# Mutating a nanobody against a Parcubacteria plasmid stabilization system protein

Target, a plasmid stabilization system protein (possibly a single domain) from the unclassified Parcubacteria group: MAKWTIILSPLAIGHFNDLQPKQRQIIAHAIDRMHDNPFIGDVKALQGKEWKGRYRKRVGRFRIIFIPYQKILHIKISAIVMRSEQTYW

Starting nanobody: EVQLLESGGGLVQPGGSLRLSCAASGRKIRDFNMAWFRQAPGKERELVSEITIIGRITYADSVKGRFTISRDNSKNTLYLQMNSLKPEDTAVYYCNARQNLLGGAEHYWGQGTLVTVSS

Folding the sequences together gives this model.
């Protein structure tokens, strides 16, 4: 089975480390499962020209914003933000 | 660039314990997948344990249940608790920081610390 390599952006690392411990565990589990398949679960392609190729994965109150690079099987996680908050890039 | 300095190695009897430390400077270890590797004389360097940025921990089968990896981001230090040591654990232990990049990875290595389990 193909495995995806996961890269967290500096912003996403900050977001992850700012999570409360219980939420951090939940988000870590969700990210870990992305190694096998990033598109399982509540995943939706983001709309708009500036978001082309970007997806969001909903995990409880949070969204994981990511970019899959299928040719090299890499996933860049660009942000981990609460739902209904503006994405801050 | 991150600089890594291992300590805590030494001579120990079979069944004994040691705790290795890897002090990092230059950059924060929370930004890396951190790992311990070891290399015995005449053998290839092998992964012992890894703790990723998100906290996922893996162990080589040969050390599961005996070794525990941990990190303290506030002290910028990685640890390896080694219990129930065996002569086969004798090796130079290396701290490693890995940064995944698109299309590859960068590795930073410490100088190593020698662990000798003597019988």
């Amino acid at each position: 089975m193909a495995k995806w390599t996961i890269i967290l952006s500096p912003l996403a690392i900050g977001h992850f480390n700012d999570l409360q411990p219980k939420q951090r565990q939940i988000i870590a589990h969700a990210i870990d499962r992305m190694h096998d398949n990033p598109f399982i679960g509540d995943v939706k392609a983001l709309q708009g020209k500036e978001w082309k190729g970007r997806y969001r994965k909903r995990v409880g109150r949070f969204r994981i914003i990511f970019i899959p690079y299928q040719k090299i099987l890499h996933i860049k996680i660009s942000a981990i933000v609460m739902r209904s908050e503006q994405t801050y890039w | 660039e991150v600089q890594l300095l291992e300590s805590g190695g030494g001579l120990v009897q079979p069944g004994g314990s040691l705790r290795l430390s890897c002090a990092a400077s230059g950059r924060k270890i929370r930004d890396f997948n951190m790992a311990w590797f070891r290399q015995a004389p005449g053998k290839e360097r092998e992964l012992v344990s890894e703790i990723t940025i998100i906290g996922r921990i893996t162990y080589a089968d040969s050390v599961k249940g005996r070794f525990t990896i941990s990190r303290d981001n506030s002290k910028n230090t990685l640890y390896l608790q080694m219990n129930s040591l065996k002569p086969e654990d004798t090796a130079v232990y290396y701290c490693n920081a890995r940064q995944n990049l698109l299309g590859g990875a960068e590795h930073y290595w410490g100088q190593g610390t020698l662990v000798t389990v003597s019988s």

Residues were numbered sequentially along each chain, without an antibody numbering scheme. No binding was measured; every structure and outcome here was predicted by computation.

The site spanned helices and strands of the target. Binder CDR2 lay against helical residues including Ile13, Phe16 and Asp32, while CDR3 reached strand residues including Ile6, Ile7 and His74. Each step mutated the template, the best design up to that point, and was compared with it.

## Step 1: I53M

Binder Ile53, in CDR2, rested against target Ile13. Predicted affinity was far lower with methionine, and no reliable complex emerged. A flexible chain may have supported this hydrophobic contact less well than a branched one.

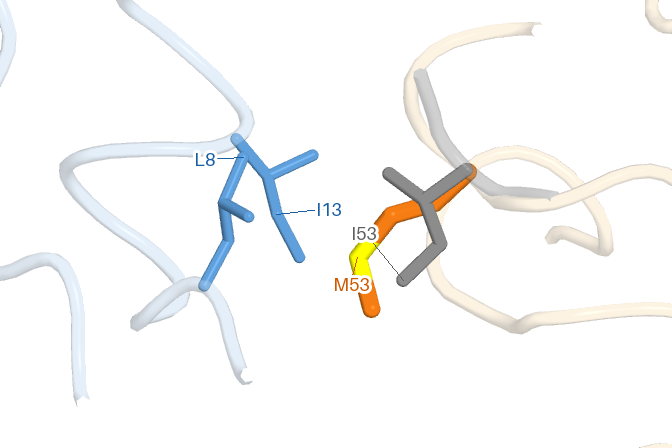
I53M beside target Leu8 and Ile13, with the old side chain gray, the new one orange and target residues blue. In every panel, a dashed line is a polar contact in that particular model; a bond that most other predictions lack is treated as absent in the text.

## Step 2: I54N

Binder Ile54, also in CDR2, sat among target Phe16, Ala28, Ile31 and Asp32. Asparagine gave much lower predicted affinity and an uncertain placement. Its amide probably found few hydrogen-bond partners in this largely nonpolar pocket.

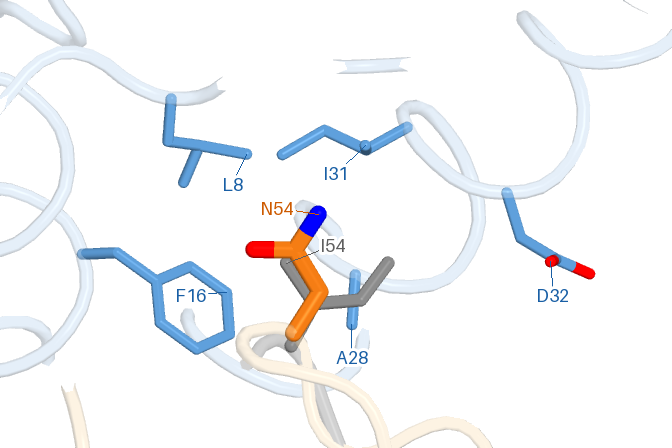
I54N with target Phe16, Ala28, Ile31 and Asp32.

## Step 3: R30N and I54W

Binder Arg30, in CDR1, grazed target Ile13 and Asn17, while binder Ile54 occupied the Phe16 pocket. The pair lowered predicted affinity sharply. Without a dependable structure, neither mutation could be singled out.

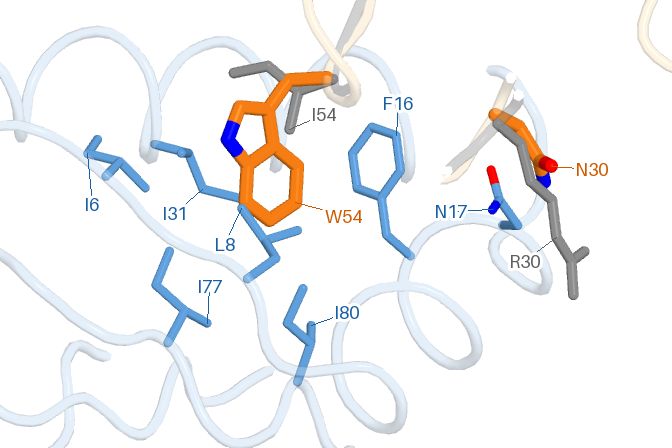
R30N and I54W near target Leu8, Phe16, Asn17 and Ile31.

## Step 4: L102M and G103E

In CDR3, binder Leu102 contacted target Ile7, Tyr69, Ile72 and His74, and the backbone of binder Gly103 hydrogen-bonded to that histidine. Predicted affinity was lower, with the binding mode unresolved. Losing either leucine's shape or glycine's freedom could have contributed.

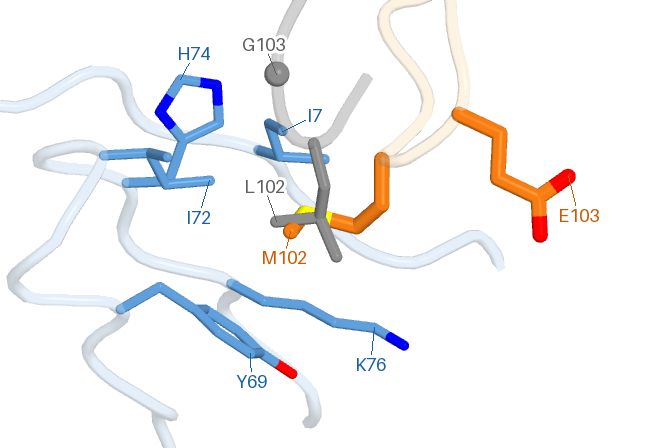
L102M and G103E with target Ile7, Tyr69, Ile72 and His74.

## Step 5: D31L and L101T

Binder Asp31 brushed target Ile13, and binder Leu101 lightly touched target Ile7 and His74. The variant had far lower predicted affinity and could not be placed reliably. Such marginal contacts did not explain the drop.

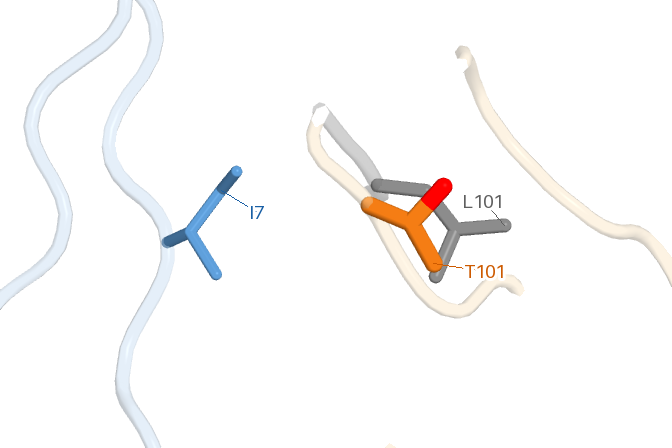
L101T beside target Ile7.

## Step 6: L102Q

Binder Leu102, lying against target Ile7, Tyr69, Ile72 and His74, was mutated alone. With glutamine, predicted affinity was much lower and the complex ill defined. A polar tip likely suited these aliphatic and aromatic neighbors poorly.

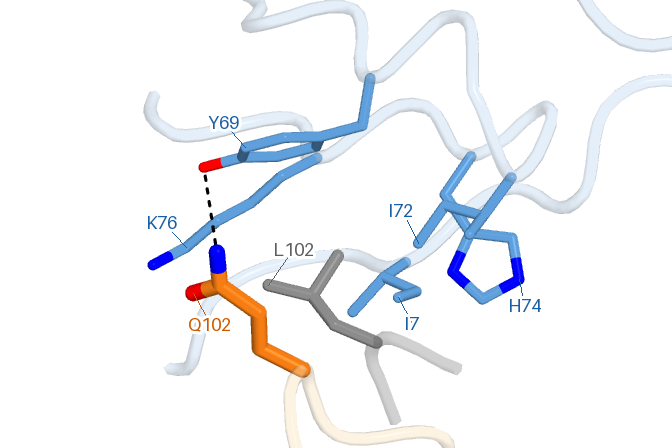
L102Q among target Ile7, Tyr69, Ile72 and His74.

## Step 7: R56L

Binder Arg56, in CDR2, leaned on target Asp32 and formed a salt bridge with it. Leucine lowered predicted affinity greatly. No trustworthy arrangement was found, plausibly because the aspartate had lost its charged partner.

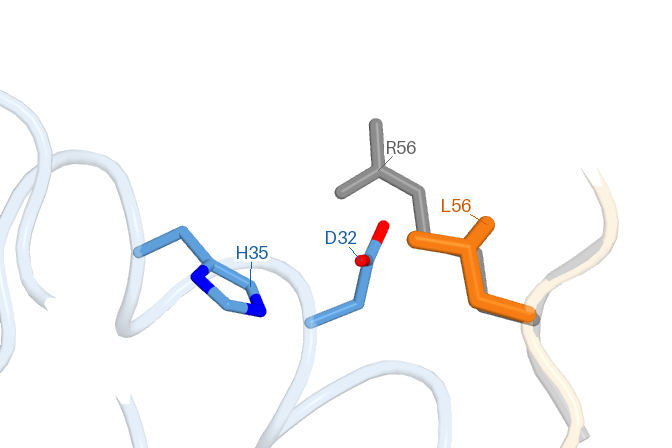
R56L near target Asp32 and His35.

## Step 8: D31N and I54W

Binder Asp31 skimmed target Ile13, and binder Ile54 met target Phe16, Ala28, Ile31 and Asp32. Predicted affinity was higher, and this variant became the template.

Asn31 still only skimmed target Ile13. Trp54 kept the isoleucine's contacts and added target Ile6, Leu8 and His35, suggesting that the indole filled the pocket more completely. Yet tryptophan had also been present in step 3, so its value apparently depended on the accompanying mutations, and it could not take sole credit.

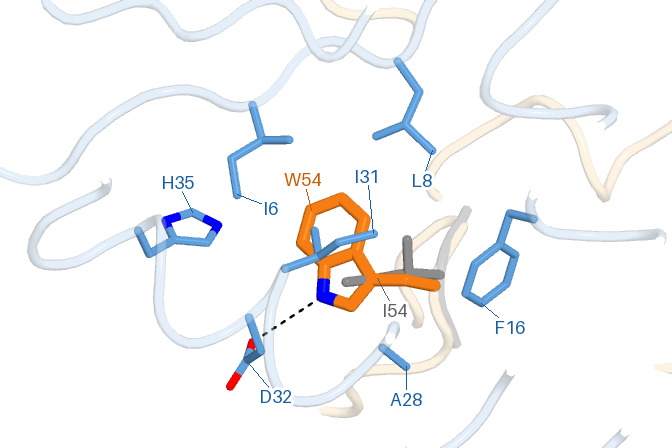
I54W among target Ile6, Leu8, Phe16, Ala28, Ile31, Asp32 and His35.

## Step 9: R30G and L101F

Binder Arg30 made glancing contact with target Asn17, as did binder Leu101 with target Ile7 and His74. Together the mutations gave far lower predicted affinity and no clear binding mode. The old contacts offered little explanation, though either loop might have changed shape.

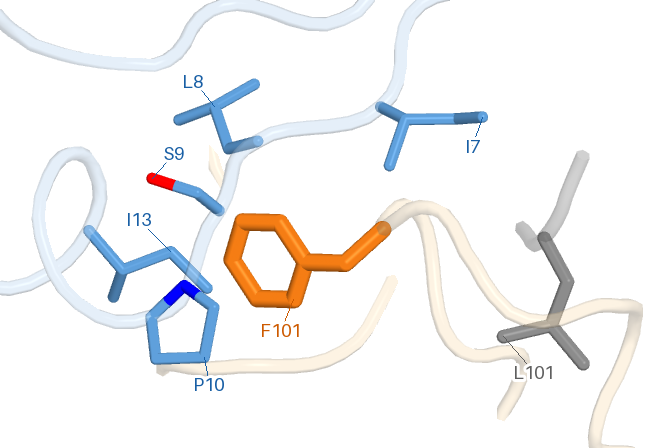
L101F near target Ile7, Leu8, Pro10 and Ile13.

## Step 10: N100H

Binder Asn100, in CDR3, touched target Thr5 and hydrogen-bonded to the backbone of target Ile6. Histidine left predicted affinity much lower and the nanobody's position uncertain. The ring may have been too bulky so close to the strand.

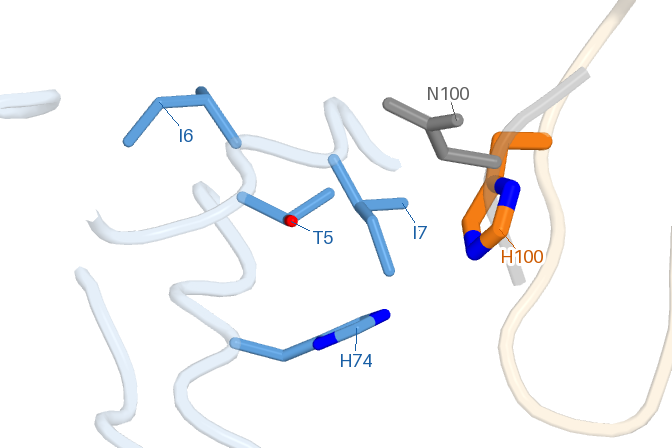
N100H with target Thr5, Ile6, Ile7 and His74.

## Step 11: R30N and L101E

Binder Arg30 lay at the edge of target Asn17, and binder Leu101 just reached target Ile7 and His74. The result was higher predicted affinity, and both mutations entered the template.

Asn30 settled against target Asn17 with a hydrogen bond involving backbone, and binder Arg56 gained contact with target His35. Glu101 remained peripheral. The shorter residue at 30 may have let CDR1 approach more closely, but R30N had also featured in step 3, so context evidently mattered.

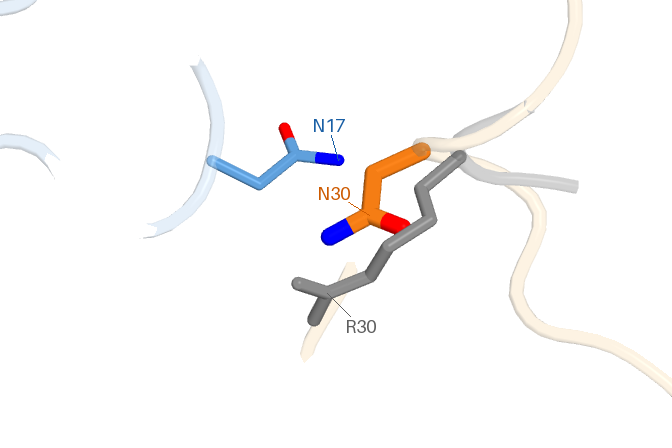
R30N beside target Asn17.

## Step 12: W54F and Q99Y

Binder Trp54 contacted target Ile6, Leu8, Phe16, Ala28, Ile31 and Asp32, whereas binder Gln99 had no consistent partner. Predicted affinity was far lower, and no credible complex formed. Phenylalanine may have underfilled the pocket, or tyrosine may have disturbed CDR3.

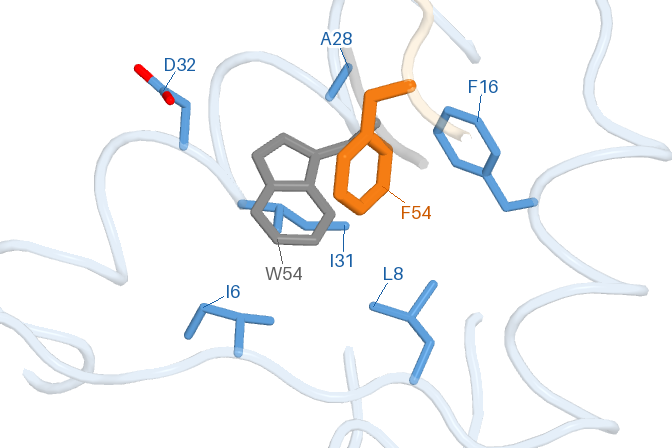
W54F with target Ile6, Leu8, Phe16 and Ile31.

## Step 13: W54V and R98K

Binder Trp54 spanned the same pocket, and binder Arg98 made no lasting target contact. This combination also had much lower predicted affinity. Val54 retained target Phe16, Ala28 and Ile31 but lost Ile6, Leu8 and Asp32, while Lys98 stayed unengaged. An underfilled pocket was the likelier cause, although the mutations were not separated.

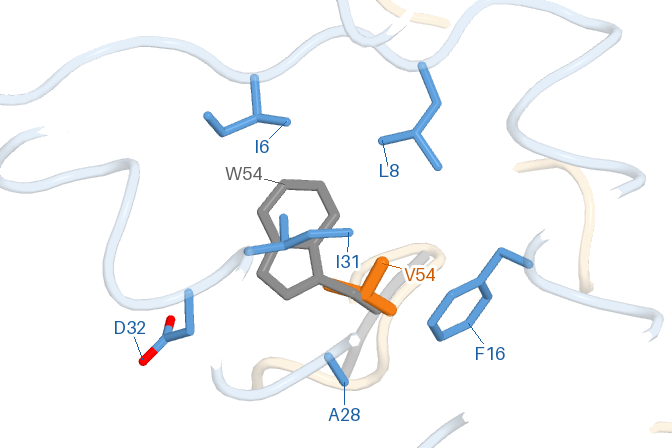
W54V with target Ile6, Leu8, Phe16, Ala28, Ile31 and Asp32.

## Step 14: E101G

Binder Glu101 only brushed target Ile7 and His74. Predicted affinity came out far lower with glycine, and the placement was doubtful. The contacts did not account for this; added flexibility in CDR3 was one possibility.

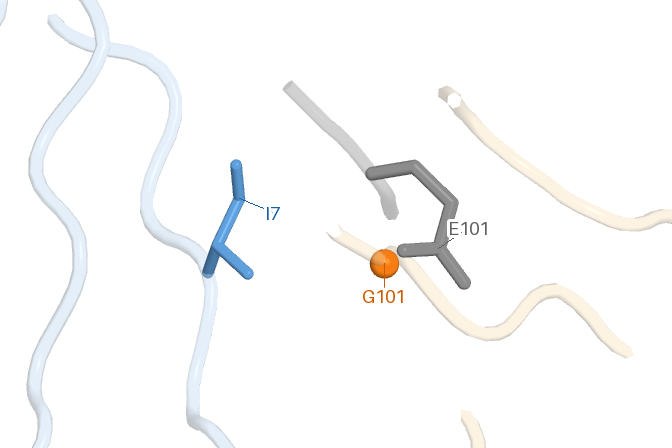
E101G beside target Ile7.

## Step 15: G103N

Binder Gly103 by now made only faint contact with target Ile72 and His74. Asparagine gave higher predicted affinity and joined the template. It had no steady target partner, so any benefit was presumably indirect, perhaps through loop conformation.

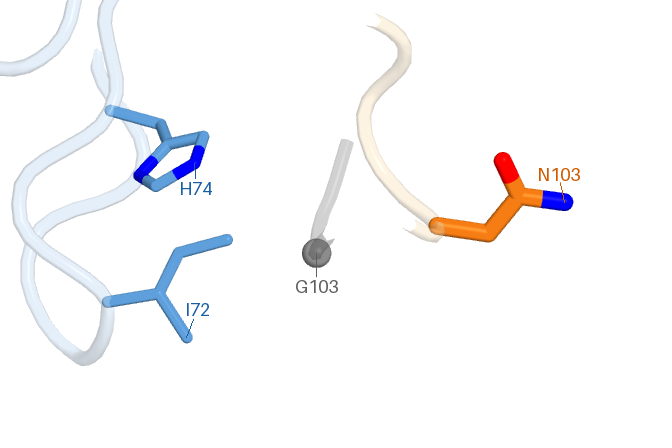
G103N near target Ile72 and His74.

## Step 16: E106R

Binder Glu106, in CDR3, had no persistent contact with the target. Reversing its charge made predicted affinity much lower and the complex unreliable. Direct contacts gave no reason, though extra positive charge might have been unfavorable near this lysine- and arginine-rich target.

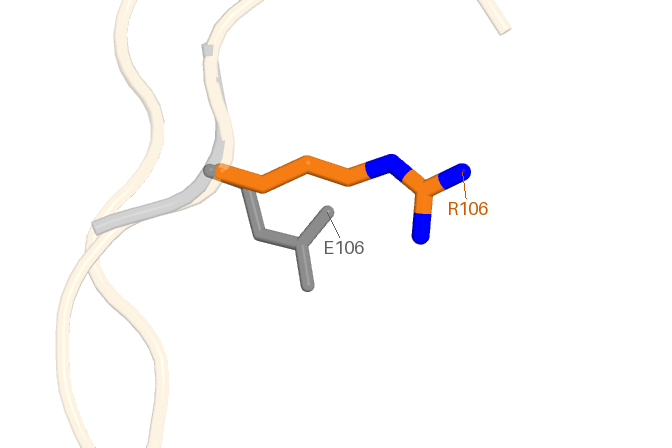
E106R, with no target residue close enough to be drawn.

## Step 17: R56F and L102I

Binder Arg56 contacted target His35 and salt-bridged to Asp32, while binder Leu102 lay on target Ile7, Tyr69 and His74. Predicted affinity was far lower, without a well-defined structure. Loss of the salt bridge could have sufficed, as step 7 suggested.

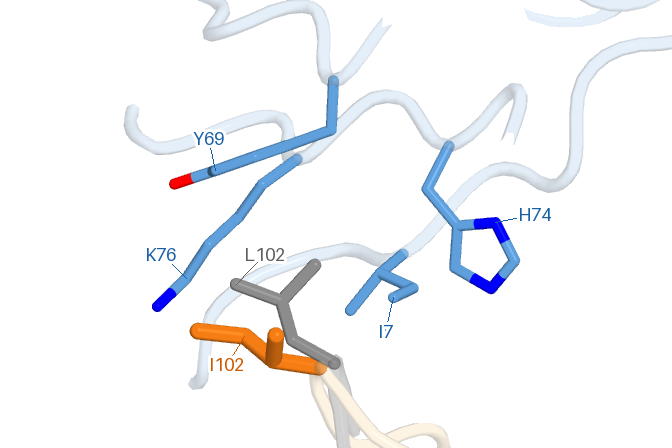
L102I with target Ile7, Tyr69, His74 and Lys76.

## Step 18: N100S

Binder Asn100 now rested on target Ile7, without its earlier backbone hydrogen bond. Predicted affinity was higher with serine, which was kept in the template. Ser100 preserved the contact with target Ile7, while binder Leu102 lost its own. Taken with step 10, this suggested a tight space that favored a small side chain.

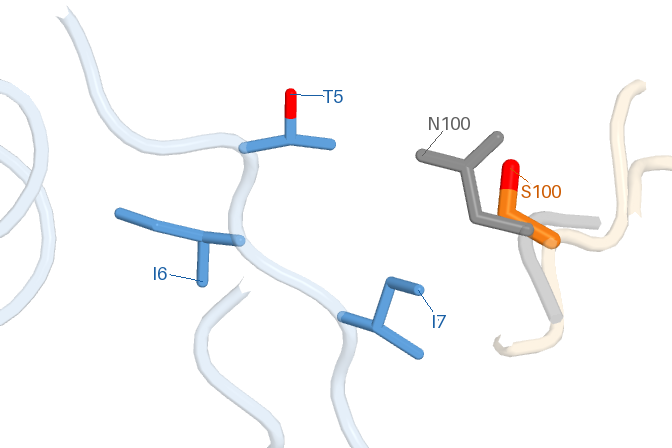
N100S with target Thr5, Ile6 and Ile7.

## Step 19: R56L and L102I

Binder Arg56 still engaged target Asp32 and His35, and binder Leu102 touched target Tyr69 and His74. The pair yielded much lower predicted affinity and no settled binding mode. The missing salt bridge was again a likely cause, leaving isoleucine's own effect unknown.

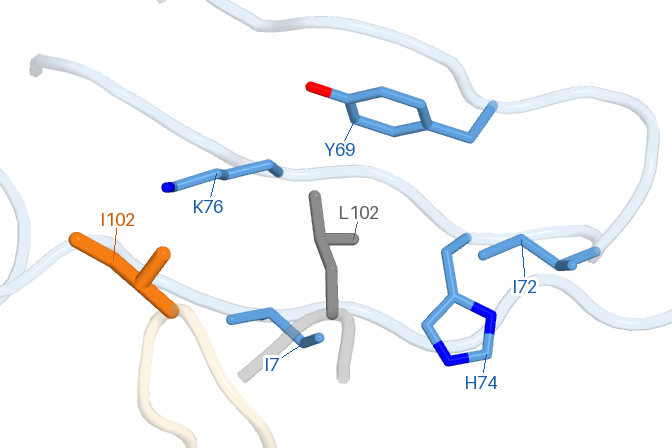
L102I near target Tyr69, Ile72 and His74.

## The final design

The best design overall came from step 18 and carried R30N, D31N, I54W, N100S, L101E and G103N. Its predicted affinity was far higher than the starting nanobody's, and its interface was modelled with confidence.

Final sequence: EVQLLESGGGLVQPGGSLRLSCAASGRKINNFNMAWFRQAPGKERELVSEITIWGRITYADSVKGRFTISRDNSKNTLYLQMNSLKPEDTAVYYCNARQSELNGAEHYWGQGTLVTVSS

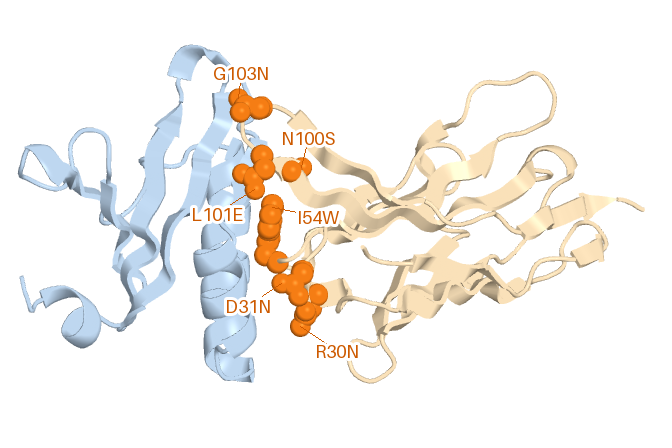
The final complex, with the target pale blue, the binder pale orange and side chains differing from the start as orange spheres.

## What the predictions favored for this target

In CDR2, the predictions favored a large aromatic side chain at binder position 54, with tryptophan filling the pocket of target Ile6, Leu8, Phe16, Ala28, Ile31 and Asp32. Beside it, branched Ile53 covered target Ile13, and positively charged Arg56 paired with target Asp32 and leaned on His35.

In CDR1, neutral, polar Asn30 and Asn31 met target Asn17 and Ile13, though both were gained only alongside other mutations. In CDR3, the predictions preferred small Ser100 against target Ile7 and hydrophobic Leu102 against target Tyr69 and His74. Glu101 and Asn103 were retained without a clear contact role.

The predictions argued against removing the charge at binder position 56, shrinking 54, placing polar amides at 54 or 102, and using methionine at 53 or a ring at 100. Glycine at 101 and arginine at 106 were also disfavored, so having little target contact did not make a position safe to mutate.